# Shaping a minibinder against a ProQ/FinO domain

Our starting design is a 65-residue minibinder with four helices, set against a ProQ/FinO domain-containing protein from Pseudomonadota.

Target: MTTEKDSIAAAAPASVPDSIAPESSEAIESVGAVEGTAPRKRIEPRALLQRLQKEFSAFRDCKPLALKIDASIAERMPDLDRKSLRAAMRMHTASTRYLKAVERAQQRFDLEGQPVGEVTEEQRTHASTTLKERFAAVAKQQKDKREAEAAEKRRTEKLQQLMTKFGR

Starting design: SYEEREEYFSYFYSKEEREILLTALRNLEKEGKSDEEIIDVLFSVGLDDQDAEWFLFYFEELEAQ

Here is the predicted structure of the unmutated complex.
Amino acid sequence: MTTEKDSIAAAAPASVPDSIAPESSEAIESVGAVEGTAPRKRIEPRALLQRLQKEFSAFRDCKPLALKIDASIAERMPDLDRKSLRAAMRMHTASTRYLKAVERAQQRFDLEGQPVGEVTEEQRTHASTTLKERFAAVAKQQKDKREAEAAEKRRTEKLQQLMTKFGR
Amino acid sequence: SYEEREEYFSYFYSKEEREILLTALRNLEKEGKSDEEIIDVLFSVGLDDQDAEWFLFYFEELEAQ
Repeated sequence: MTTEKDSIAAAAPASVPDSIAPESSEAIESVGAVEGTAPRKRIEPRALLQRLQKEFSAFRDCKPLALKIDASIAERMPDLDRKSLRAAMRMHTASTRYLKAVERAQQRFDLEGQPVGEVTEEQRTHASTTLKERFAAVAKQQKDKREAEAAEKRRTEKLQQLMTKFGR
Repeated sequence: SYEEREEYFSYFYSKEEREILLTALRNLEKEGKSDEEIIDVLFSVGLDDQDAEWFLFYFEELEAQ
């Protein structure tokens, strides 16, 4: 059985899709039934991530996270909105700092900072490739923009030259 | 401070990566893009909120030199 080495969850997507993260998407829209006491305060995902970094060393130190870390967080913080948690996890695990940590890591860690799993070579390589692609896309977009601007400038100058010649 | 931001980004990002971002930010500033549009580019390569804000300060300090 080689199913585990197909898991490159830490590298490309915002979450850990191989094991657990995908199934929670169905429940997101139907959770609005509880009223009056509103005990589940909706937290902006960026603020939630800052809170996770404050409370858990694995987030603060940007360590590769256990594949089921969402479940552990939900147990410790049962009041959290699941949609906000998924968004915060996506921000964290898609971040360049996290991908660079995965790229160089051998182990995954729980919320207490204890090793609880492995980072595969395939996962490390995927993190490297994702990073390379992101920066290359930005460089290409800026190069393409600069070339388009130069071409437009030359076209405008040529039109003015022609207007001067024929329009007076 | 500039030295602290330079050390931080040199530790986590390669020279090539930093130059790609700095070039992109120069181009966006030249186009008159808002800080929000500039920060969105930083988010697109995976900088989190803190890193994006610090990188913008780093960029501003470099341009002032």

The binder's second and third helices lie against a target helix bearing F135, V138 and Q142. Its first helix and loops meet target T96, R97 and K100, while its fourth helix reaches target R46.

All structures and binding effects here are computed rather than measured. Each step changes binder residues in the working design, the best so far.

## The loops and their flanking helices

Problem: Loop residue G46 hydrogen-bonds backbone to backbone with target T96, and D49, in the fourth helix, forms a salt bridge with target R46. Does G46P/D49E push predicted affinity up or down?

Solution: Down, sharply. P46 keeps a bond to target T96, but no longer between backbones, and E49 only grazes target R46. Proline's rigidity and missing amide hydrogen may suit this loop poorly, though the lost salt bridge could matter too.

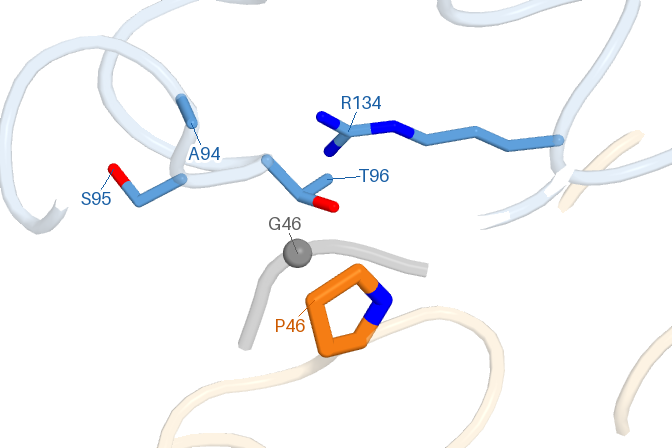
G46P beside target S95, T96 and R134, with the old side chain gray, the new one orange and target residues blue. The close-ups each come from a single predicted structure, whose polar contacts are dashed; some don't hold up in repeat predictions, and the text doesn't count them.

Problem: In the first helix, S10 has no steady partner and F12 bonds through its backbone to target K100. Does S10T/F12M leave the target bound more firmly in the model?

Solution: Yes, more firmly, and both changes carry forward. M12 keeps that bond and packs against target R97, while binder Y13 gains contact with target K100. Flexible methionine may fit better along arginine's long side chain, although T10 could help indirectly.

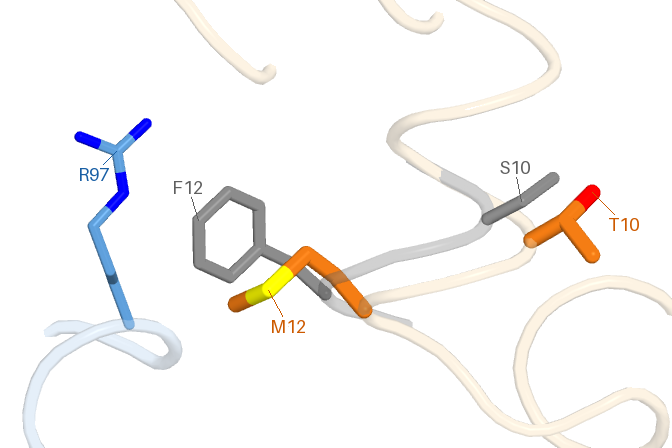
F12M and S10T, shown with target R97.

## Around target F135

Problem: In the second helix, I20 rests on target F135, V138 and A139, and L28 brushes target K145. What does I20L/L28M do to predicted affinity?

Solution: It lowers it greatly. The binder shifts, with L20 meeting target F135 and A136, and M28 meeting target Q142. Leucine branches farther from the backbone than isoleucine and may fit this patch less well.

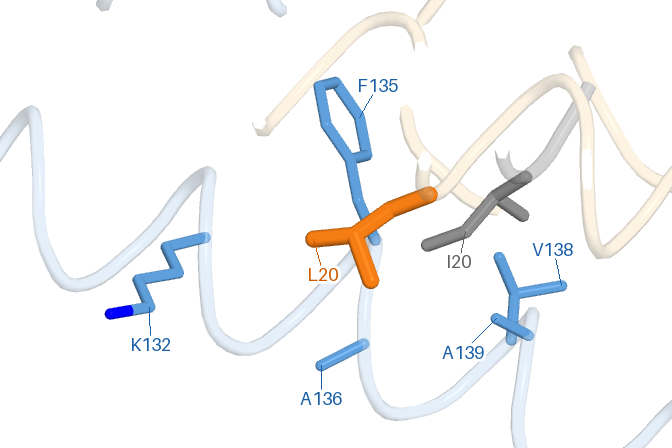
I20L among target F135, A136, V138 and A139.

Problem: I20F/D49W puts aromatic rings at that same hydrophobic patch and at the salt bridge to target R46. Does computed affinity go up or down?

Solution: Down. F20 touches the same residues as isoleucine, but binder A24 loses contact with target Q142, perhaps because the ring needs more room. W49 lies against target R46 without a charge to pair with it.

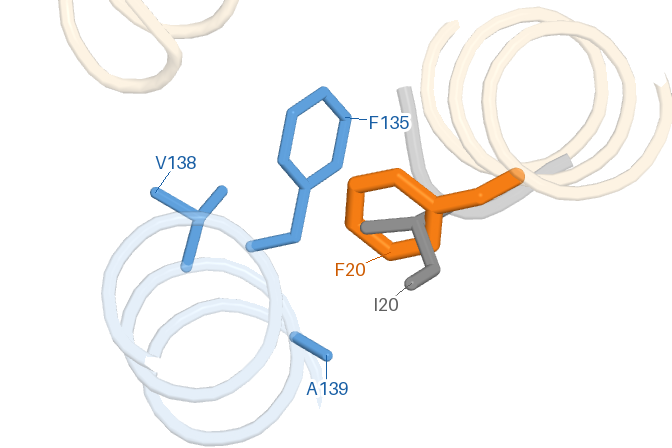
I20F with target F135, V138 and A139.

Problem: In the third helix, F43 has no steady partner, while V45 packs on target R134 and F135 and makes backbone bonds to target T96 and R134. Is the modelled grip firmer with F43Y/V45A?

Solution: Yes, and this becomes the working design. A45 retains target T96 and F135, and Y43 stays out of contact. Binder D48 gains a salt bridge to target R97, and binder K33 to target E149, while binder E31 loses its bridge to target K145. A smaller residue at 45 may let the neighboring loop settle.

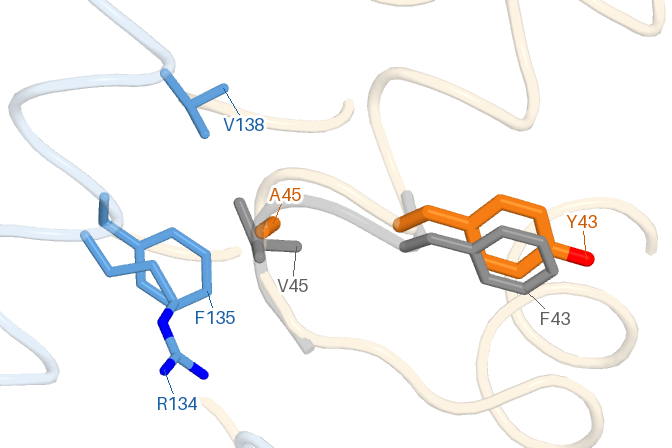
V45A and F43Y, shown with target R134, F135 and V138.

Problem: L21 and A45 both touch target F135, and A45 also bonds to target T96. What does L21F/A45L do to expected affinity?

Solution: It lowers it steeply. F21 still reaches target F135, but L45 trades its partners for target V138, and binder Y13 loses target F135. Together, the larger side chains probably crowd this area.

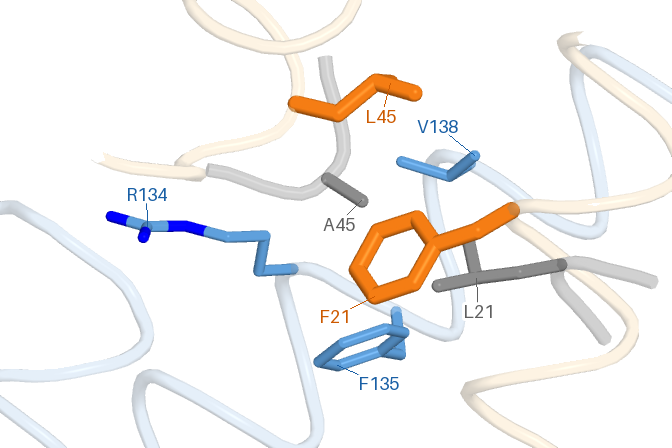
A45L and L21F, shown with target R134, F135 and V138.

## The arginines and the hydrophobic patch

Problem: Y8, in the first helix, now only skims target R97, and D49 pairs with target R46. Does Y8V/D49T move predicted affinity up or down?

Solution: Far down. V8 remains marginal, T49 offers target R46 just a hydrogen bond, and binder D48 loses its bridge to target R97. A neutral hydroxyl is probably a poor substitute for a carboxylate here.

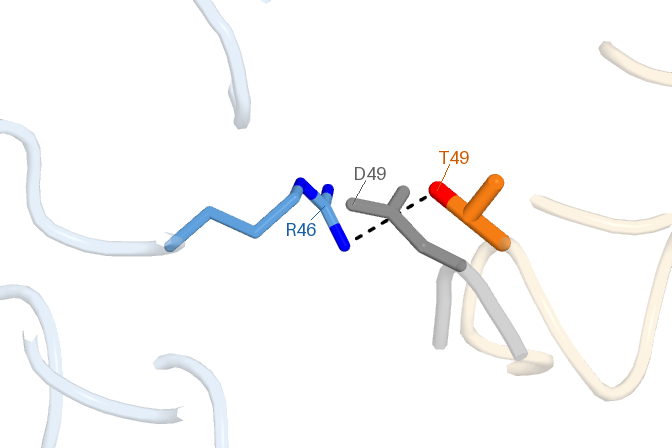
D49T beside target R46.

Problem: I20 covers target F135, V138 and A139, and loop residue D48 pairs with target R97. Should we expect firmer binding from I20W/D48L?

Solution: No, much weaker. The model cannot place the binder reliably, so we have no new contacts to read. Tryptophan may be too large, and leucine cannot balance arginine's charge.

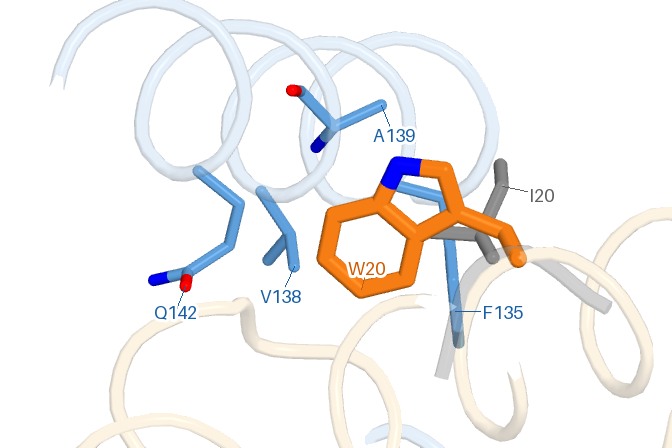
I20W laid onto the earlier design's pose, with target F135, V138, A139 and Q142.

Problem: M12 makes a backbone bond to target K100, and D48 bridges to target R97. What does M12F/D48K do to computed affinity?

Solution: It cuts it drastically, leaving no dependable placement. The starting design accommodated F12, so suspicion falls mainly on K48, which would bring a positive charge toward an arginine.

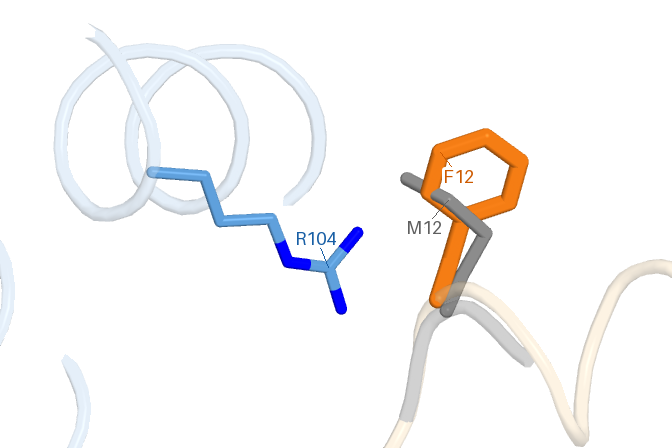
M12F laid onto the earlier design's pose, with target R104.

## Along the rim

Problem: S44, in the third helix, grazes target R134 and V138, and loop residue L47 grazes target T96. Does S44N/L47I send modelled affinity up or down?

Solution: Down, by a wide margin. N44 has no steady partner, I47 packs against target T96, and binder N27 loses contact with target R146. These modest differences do not explain so large a drop.

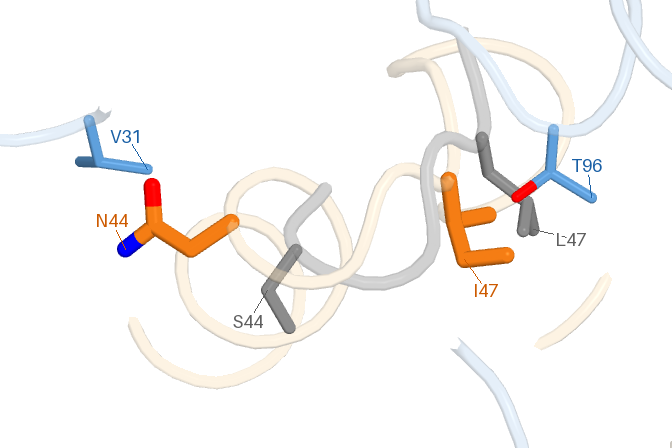
S44N and L47I with target V31 and T96, the old binder laid onto the new pose.

Problem: E17, in the second helix, pairs with target K100 and rests on target F135, while A45 meets target T96 and F135. Is the target predicted to be held more firmly after E17Y/A45I?

Solution: No, far less firmly, and the binder's position becomes uncertain. Tyrosine gives up the charge pair, and isoleucine may be too bulky at 45.

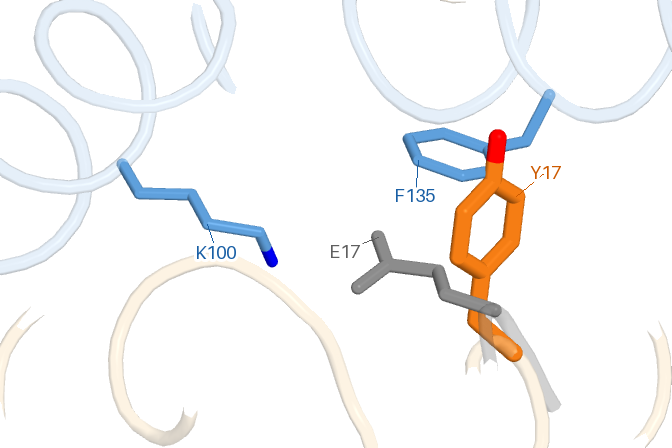
E17Y laid onto the earlier design's pose, with target K100 and F135.

Problem: Loop residue K33 forms a salt bridge with target E149, as D49 does with target R46. What does K33I/D49E do to predicted affinity?

Solution: It lowers it. I33 finds no steady partner, and E49 again scarcely reaches target R46. Glutamate keeps the charge, so its extra length may misplace the carboxylate, though either lost bridge could account for the decline.

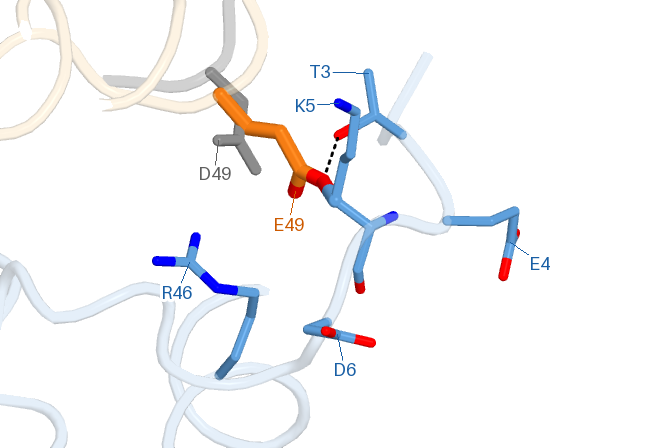
D49E with target R46 and the target's T3 to D6 stretch.

## The helical face and adjoining loops

Problem: A24, in the second helix, touches target Q142, and A45 meets target T96 and F135. Does A24V/A45T push expected affinity up or down?

Solution: Up, and we keep both changes. The binder shifts, with V24 still on target Q142 and T45 now on target V138. Binder G46 bonds to target T96 and binder E31 regains target K145, while binder K33 releases target E149. Modest added bulk may fill the interface better, but we cannot separate the two contributions.

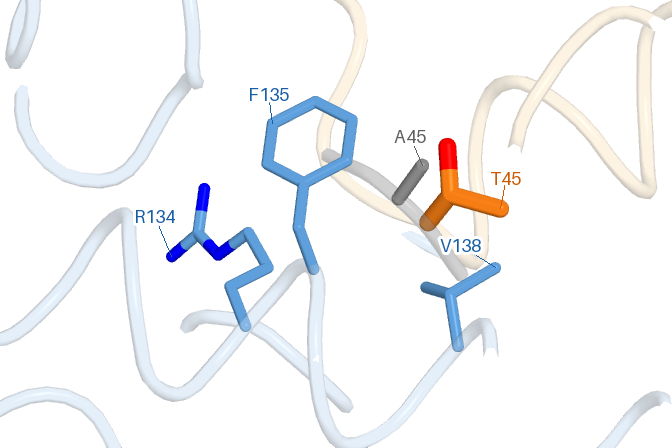
A45T with target R134, F135 and V138.

Problem: Loop residue Y13 packs against target T96, K100 and F135. E31, in the second helix, pairs with target K145 but lies near the like charge of target E149. Does Y13P/E31L give firmer binding in the model?

Solution: No, much weaker, with no trustworthy arrangement. Proline would remove a broad aromatic surface and constrain the loop, while leucine would sacrifice the salt bridge along with any repulsion.

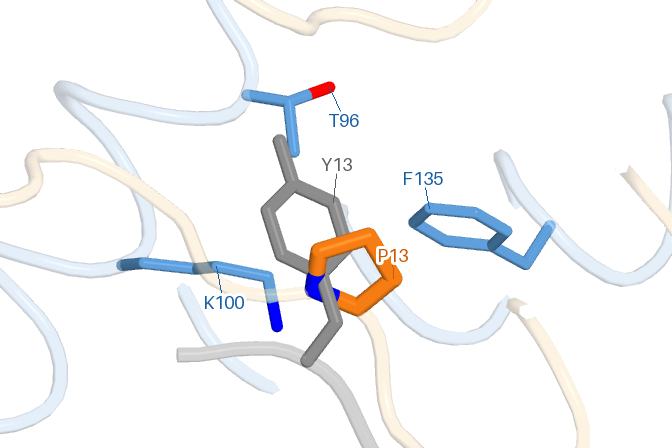
Y13P laid onto the earlier design's pose, with target T96, K100 and F135.

Problem: E36, in the third helix, has no steady target contact, and L47 just brushes target T96. What does E36M/L47Y do to computed affinity?

Solution: It lowers it severely, and no convincing pose emerges. The old contacts offer little explanation, though L47 may help shape the loop between binder G46 and D48.

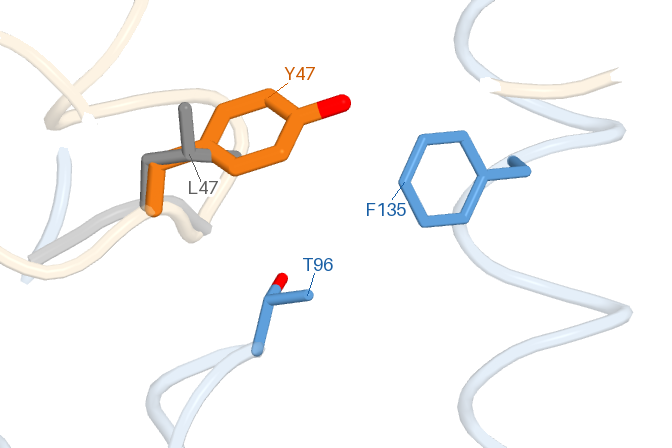
L47Y laid onto the earlier design's pose, with target T96 and F135.

Problem: E17 engages target K100 and F135, whereas E36 has no regular partner. Does E17Q/E36I take predicted affinity up or down?

Solution: Far down, with the placement again unresolved. Glutamine is close to glutamate in shape but neutral, which suggests that the charge at 17 matters. E36I also removes a negative charge and may share the responsibility.

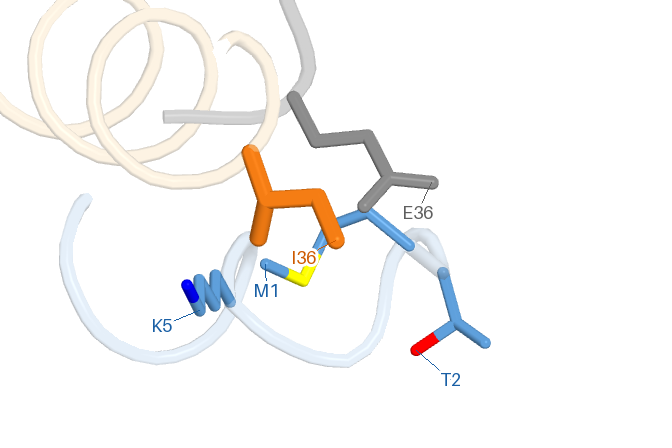
E36I laid onto the earlier design's pose, with target M1, T2 and K5.

## What the target asks of a binder

The best design carries S10T/F12M/A24V/F43Y/V45T. Its predicted binding is far better than the starting design's, and its interface is modelled with confidence.

Final design: SYEEREEYFTYMYSKEEREILLTVLRNLEKEGKSDEEIIDVLYSTGLDDQDAEWFLFYFEELEAQ

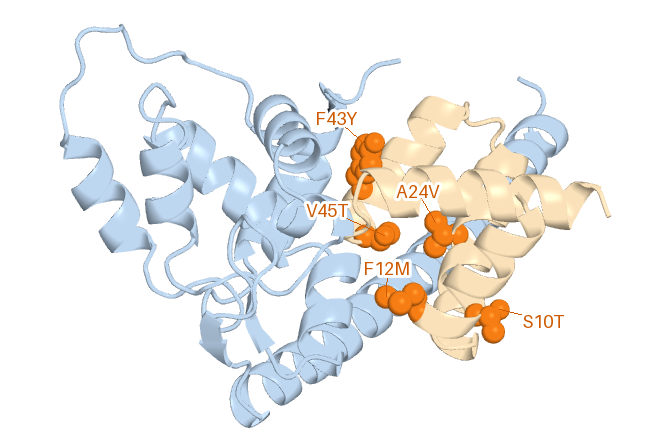
The final complex, with the target pale blue, the binder pale orange and side chains that differ from the start as orange spheres.

The predictions favor a closely fitted hydrophobic center around target F135, V138 and A139. The binder supplies Y13, I20 and L21, with V24 alongside on target Q142 and M12 on target K100. Position 45 does best with a compact residue, alanine or threonine.

Around this center, they favor acidic side chains facing the target's positive charges: binder E17 at target K100, D48 at target R97 and D49 at target R46. Binder E31 adds a bridge to target K145, although one improvement came without it. Glycine at binder position 46 preserves the backbone bond to target T96.

The modelled results argue against replacing binder I20 with leucine or an aromatic, putting leucine or isoleucine at 45, introducing proline at 13 or 46, and disturbing L47. They also discourage neutralizing the acids at 17, 48 and 49, reversing the charge at 48, or lengthening D49. Because every change came with a partner, each of these preferences remains an inference.